The target is a Trm112p-like protein from Eutetramitia, possibly one domain of it. Its site combines helices and loops, with hydrophobic side chains lying beside charged ones. The binder is a 118-residue nanobody.

Target sequence: MRLLVHNMMCCLKCESFPLKIEATEVENEEQDENKEFILNVLQRIDYDALKSAASNLSIEGLPESLPENVGENEAAMKSLHKLLLELQVRNGELVCTNPSCGRRYPIKDRIPNMVLRDDEVSELKK

Starting binder: EVQLVESGGGLVQAGGSLRLSCAASGSISDENILRWYRQAPGKQRELVASIYMFDITEYVDSVKGRFTISRDNAENTLYLQMNSLKPEDTAVYYCWDLTRRRGISEYWGQGTQVTVSS

Structures and binding outcomes here are all computed predictions, not measurements. Numbering runs sequentially along each chain, not by an antibody scheme. Every edit is to the binder, and each candidate is built on and compared with the working design, the best yet found.

At the outset, the binder's CDR1 pairs Asp30 and Glu31 with target Arg44, CDR2 covers target Leu4, Met8 and Phe37, and CDR3 reaches target Leu12 and Glu15.

Do Y52W, E58Q and I104L make a tighter or a looser binder? Far looser, by prediction, so they are dropped. In CDR2, Tyr52 rests against target Val5 and Met8, and Glu58 against target Ile111, while CDR3's Ile104 meets target Leu12 and Glu15. The candidate cannot be placed reliably on the target, so contacts cannot show which edit is responsible.

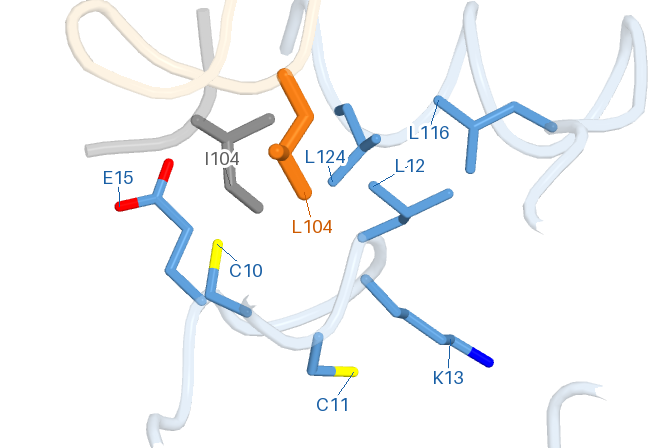
I104L near target Leu12 and Glu15, with the old side chain gray, the new one orange and target residues blue. In every panel, a dashed line is a polar contact in that particular model; only those that persist from model to model count as bonds in the text.

If you try E31I in CDR1, what do you anticipate? Essentially no change in predicted binding, and the working design stays. Glu31 forms a salt bridge with target Arg44, whereas isoleucine only grazes target Met8. That bridge seems dispensable, perhaps because the binder's Asp30 also pairs with this arginine.

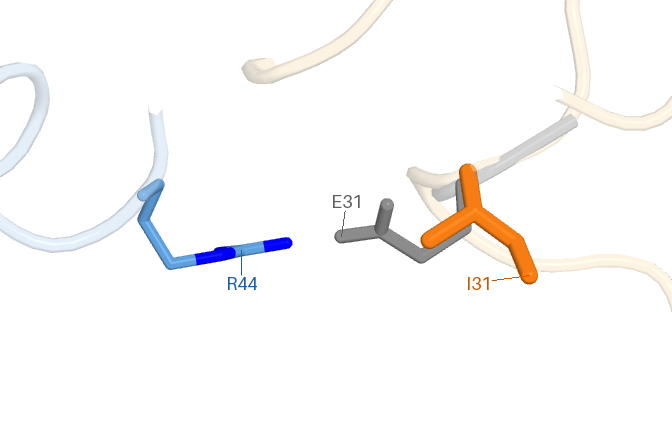
E31I beside target Arg44.

Would you expect N32V, I33V and I104H to help engagement? No, they are predicted to hinder it, and are set aside. In CDR1, position 32 loses its faint touch on target Met8, and the shortened residue 33 trades Met8 for target Met114. His104 keeps target Leu12 but loses target Glu15, backbone hydrogen bond included. The cost may be shared among the edits.

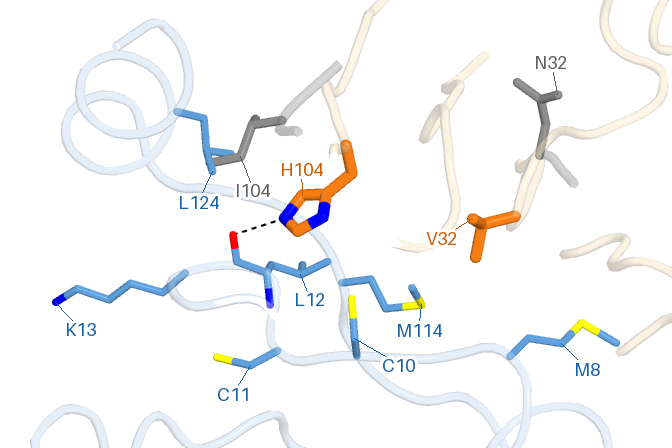
I104H and N32V, old binder overlaid on the new pose, with target Met8, Leu12 and Met114.

Is the candidate with N32D, R100Y and E106H tighter or looser? Tighter, in the prediction, and it becomes the working design. In CDR3, Arg100 touches target Met8 and hydrogen-bonds to target Arg44's backbone; tyrosine instead lies against target Met9, Cys10 and Leu12, a plausible home for a ring. Residue 106 moves from target Leu124 to Leu116, and Asp32 makes no lasting contact. No edit can take sole credit.

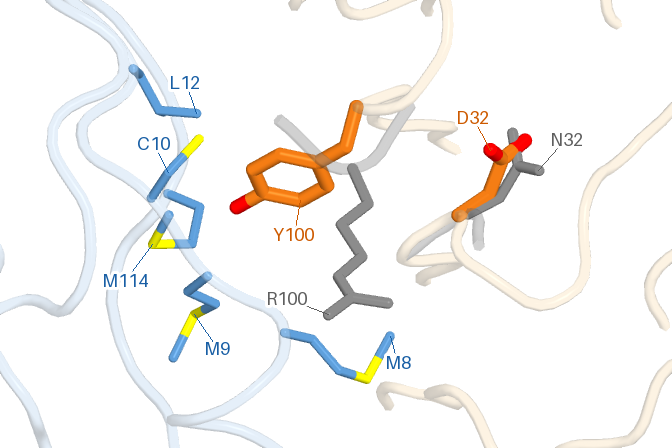
R100Y and N32D, old binder overlaid on the new pose, with target Met9, Cys10 and Leu12.

What outcome would you anticipate from F54A with Y100S? A large predicted decline, so neither is kept. CDR2's Phe54 nestles among target Leu4, Phe37, Val41, Arg44 and Ile45, and alanine holds none of them. Ser100 gives up the tyrosine's contacts and merely brushes target Met8, and the binder shifts position. Removing both rings probably leaves too little hydrophobic surface buried.

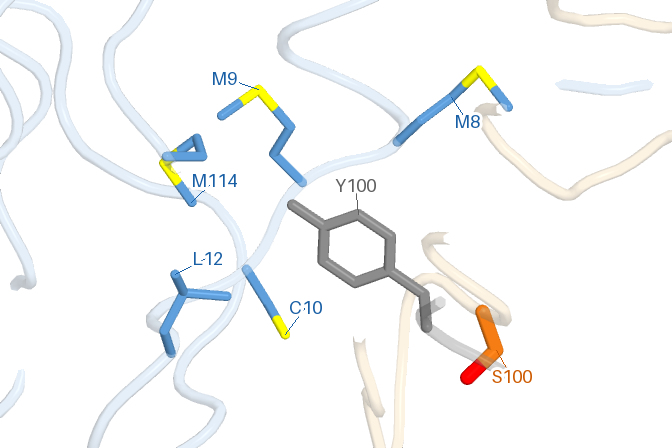
Y100S with target Met8, Met9, Cys10 and Leu12.

Should M53D and I104M help the binder engage? No, predicted engagement seems unaffected, and the working design stands. In CDR2, Asp53 retains methionine's contact with target Met8 and adds a salt bridge to target Arg44. Met104 keeps target Leu12 and Glu15 but not Cys10. Elsewhere, the binder's Glu58 loses a salt bridge to target Arg110, so gains and losses may cancel.

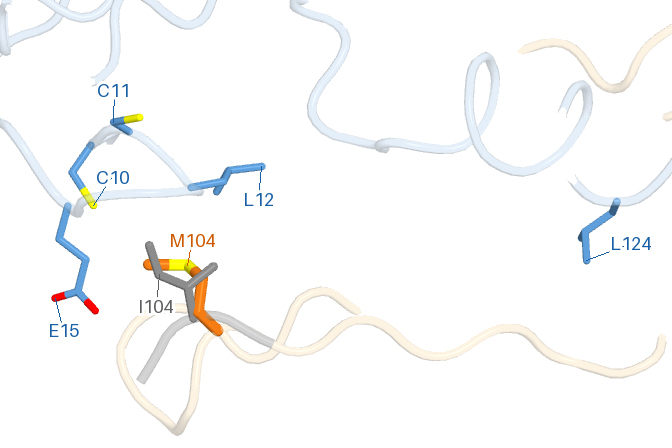
I104M with target Cys10, Leu12 and Glu15.

Does R101G in CDR3 tighten or loosen binding? Neither: predicted affinity is about level, and the edit is not taken up. Arginine and glycine both lack a stable target contact here, which probably explains why the side chain is not missed.

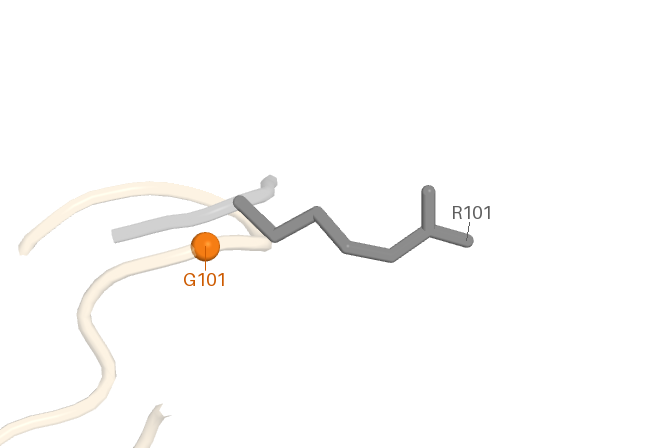
R101G, with no target residue near enough to draw.

If you try T99P in CDR3, what happens to binding? It is predicted to improve, and the proline is carried forward. Neither threonine nor proline keeps hold of the target, so direct contact does not explain the gain. Proline restricts the backbone and may favor a useful loop shape. Elsewhere, the binder's Glu31 gains a salt bridge to target Arg44 and its Ile33 meets target Met8 and Met114, although some other contacts lapse.

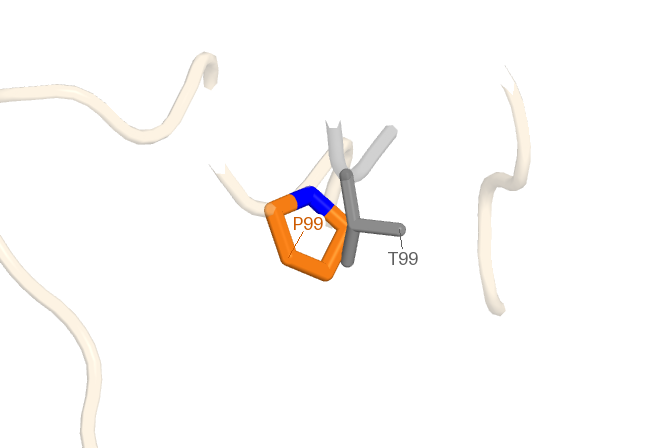
T99P, with no target residue close enough to show.

Would you expect Y59M and R101L to help? Yes, they are predicted to, and both join the working design. CDR2's Tyr59 has no persistent contact, but Met59 hydrogen-bonds through its backbone to target Arg110. Arg101 by now touches target Met8 and bonds to target Arg44's backbone, close to that residue's positive charge. Leucine loses the bond, keeps Met8 and removes the likely repulsion. Either edit could drive the gain.

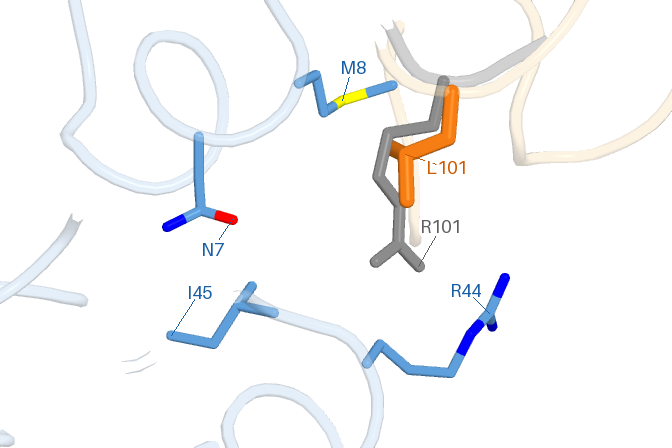
R101L with target Asn7, Met8, Arg44 and Ile45.

With Y52F and L101F, is the binder tighter or looser? Much looser, as modelled, and the pair is discarded. Phe52 still meets target Val5 and Met8, and Phe101 still meets Met8, so their own contacts do not account for it. Elsewhere, salt bridges from the binder's Glu31 to target Arg44 and from its Glu58 to target Arg2 disappear. The missing hydroxyl or the bulkier residue 101 may unsettle the fit.

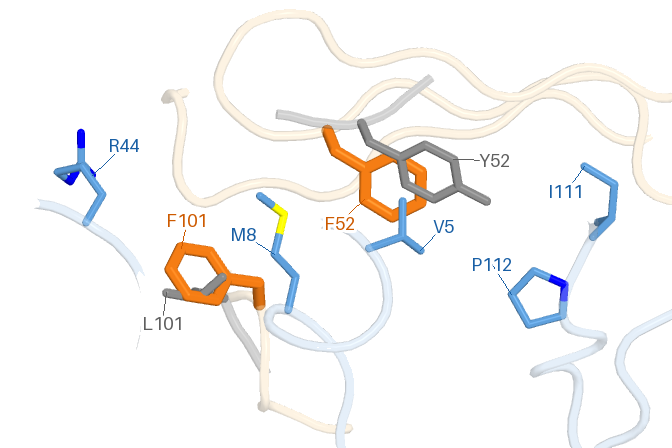
Y52F and L101F with target Val5, Met8 and Arg44.

What would you anticipate from M59S, R102F and I104V? A steep decline in predicted binding, leaving the working design as it is. CDR3's Arg102 hydrogen-bonds to target Asn7 and the backbone of target Met8, and lies along target Met8, Met9, Cys10 and Phe17. Phenylalanine loses those bonds and touches only target Cys10 and Glu15. Ser59 loses the backbone bond to target Arg110, and Val104 hardly reaches target Leu12. Each loss could contribute.

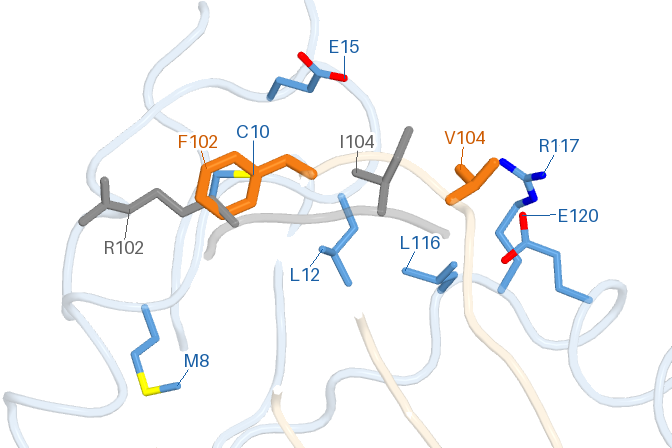
R102F and I104V, old binder overlaid on the new pose, with target Met8, Cys10, Leu12 and Glu15.

Would R102K help the binder engage? No, it is expected to hinder engagement, and arginine stays. Lysine keeps the charge but sustains none of arginine's contacts around target Asn7 and Met8, and the binder's Met59 loses its bond to target Arg110. Charge alone seems insufficient: arginine's flat guanidinium group offers more hydrogen-bond donors and a broader surface.

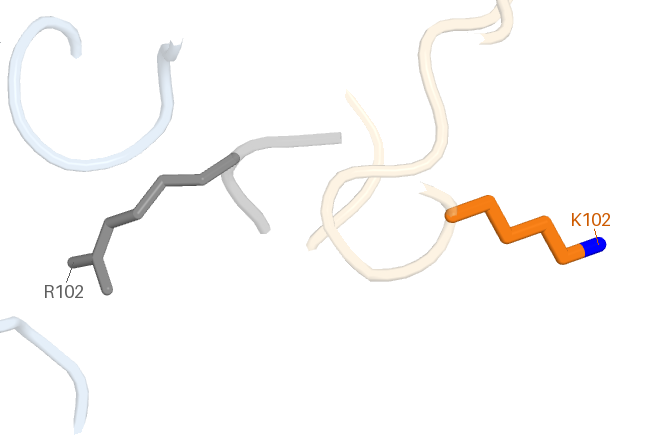
R102K, old binder overlaid on the new pose, with no target residue in drawing range.

Do R35K and L101I give tighter or looser binding? Neither; computed affinity roughly matches the working design, which is retained. Like CDR1's Arg35, lysine hydrogen-bonds to the backbone of target Pro112 and rests against target Met114. Isoleucine, like Leu101, touches target Met8. Both replacements appear to do the same jobs as the originals.

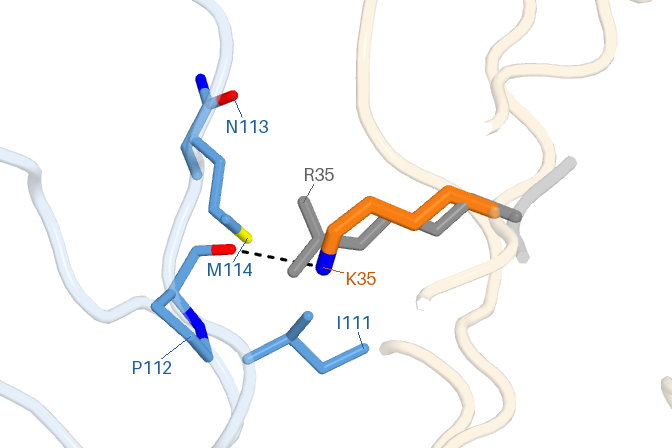
R35K with target Pro112 and Met114.

If you try D30Y, E58Q and L101Y, what do you anticipate? A large predicted decline, so none is adopted. Tyr30 replaces a salt bridge to target Arg44 with a hydrogen bond and close contact. Gln58 keeps the hydrogen bond to target Gln88 but forfeits the salt bridges to target Arg2 and Arg110. Tyr101 keeps target Met8 and adds a bond to target Arg44's backbone. Removing acids from an arginine-rich site is a plausible cause, though no edit is isolated.

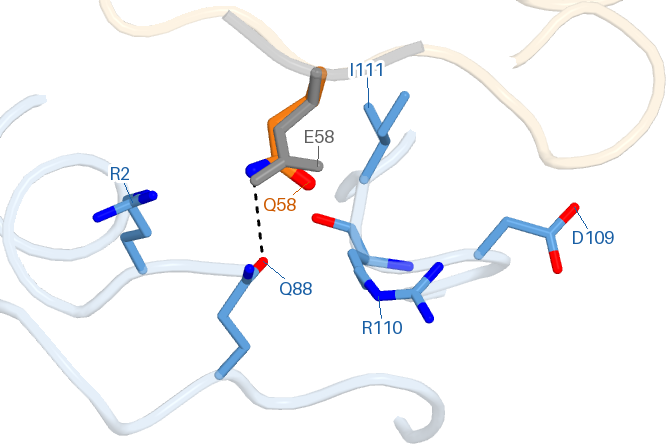
E58Q with target Arg2, Gln88, Arg110 and Ile111.

Would you expect D32M, R35Y and I56T to help? No, they are predicted to hinder engagement severely, and are left behind. Residue 32 only skims target Met8 either way. Tyr35 exchanges the bond to target Pro112 and contact with target Met114 for contact with target Ile111. In CDR2, Ile56 leans on target Arg2 and Phe37, while the smaller, more polar threonine scarcely reaches target Arg2 and Leu4. The changes at 35 and 56 are the likelier causes.

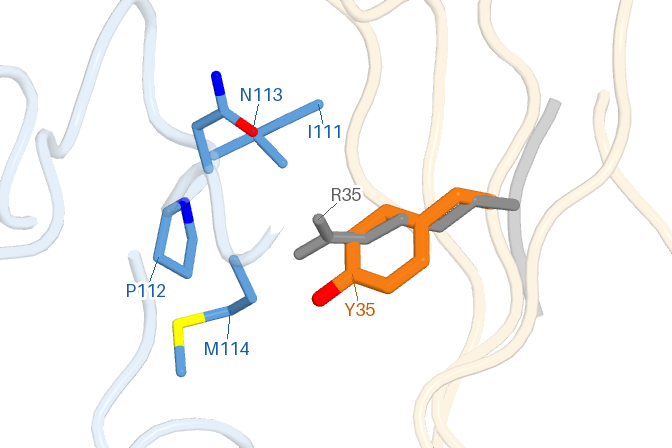
R35Y with target Ile111, Pro112 and Met114.

Is the R102Y candidate tighter or looser? Far looser, by prediction, so Arg102 remains. Tyrosine establishes no lasting contact where arginine binds target Asn7 and Met8, and the binder's neighboring Leu101 also lets go of Met8. Given the lysine and phenylalanine candidates too, this spot seems to need arginine's particular reach and bonding geometry.

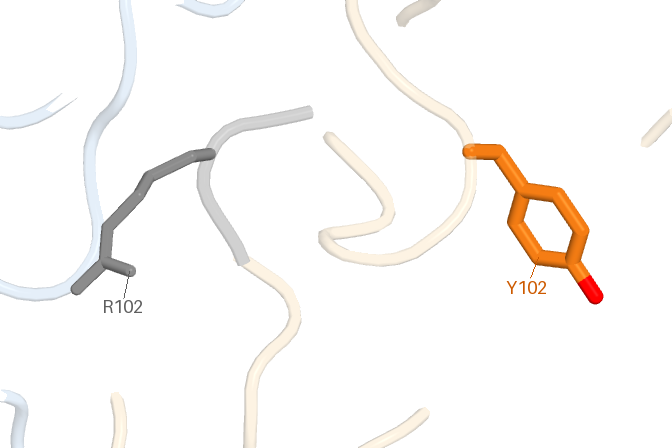
R102Y, old binder overlaid on the new pose, with no target residue near enough to appear.

What outcome would you anticipate from R35F? A predicted decline, and the edit is not kept. Like tyrosine, phenylalanine touches target Ile111 and gives up target Pro112 and Met114, and the binder's Arg102 loses its hydrogen bonds to target Asn7. Since lysine is tolerated, position 35 probably needs a flexible, positive donor that can reach Pro112's backbone.

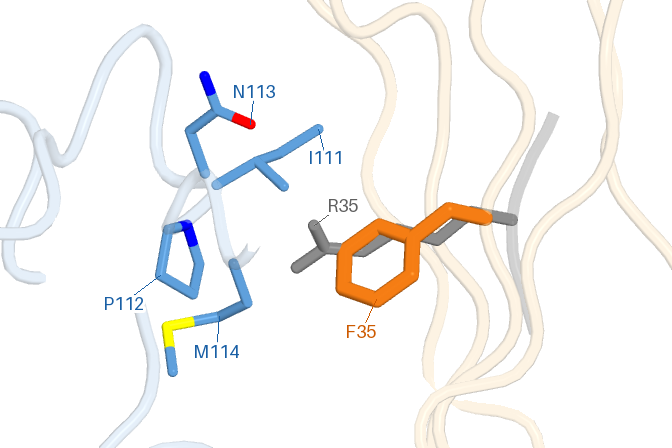
R35F with target Ile111, Pro112 and Met114.

The best design overall carries N32D, Y59M, T99P, R100Y, R101L and E106H. It is predicted to bind far better than the starting nanobody, with a confidently modelled interface.

Final binder: EVQLVESGGGLVQAGGSLRLSCAASGSISDEDILRWYRQAPGKQRELVASIYMFDITEMVDSVKGRFTISRDNAENTLYLQMNSLKPEDTAVYYCWDLPYLRGISHYWGQGTQVTVSS

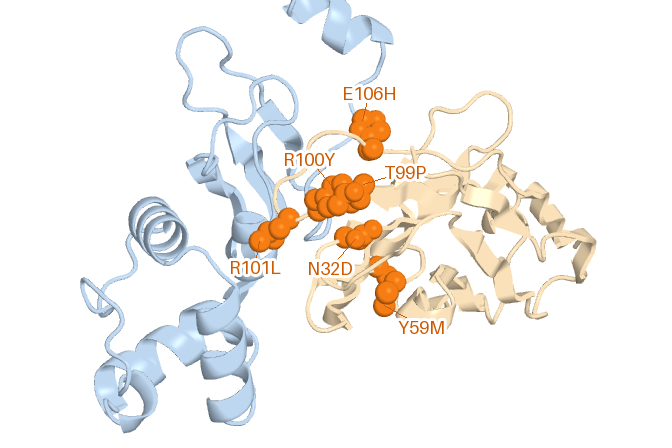
The whole final complex, target pale blue and binder pale orange, with side chains that differ from the start as orange spheres.

For this target, the predictions most clearly favor arginine at binder position 102, against target Asn7 and Met8, arginine or lysine at 35 for target Pro112, and proline at 99, probably for loop shape. Evidence from combined edits also favors hydrophobic cover: Tyr52 over target Val5 and Met8, Phe54 and Ile56 around target Phe37, leucine or isoleucine at 101 on target Met8, and isoleucine or methionine at 104 on target Leu12. Acids at binder positions 30 and 58 suit the target's arginines, and Met59 offers a backbone bond to target Arg110. The binder's Tyr100 comes from a favorable set of edits but has no clear contact in the final model, so its role is uncertain.

The predictions argue against replacing the binder's Arg102, even with lysine, and against a ring at 35. Less firmly, they discourage rings at 101, replacing Tyr52, shrinking Phe54 or Ile56, and neutralizing Glu58.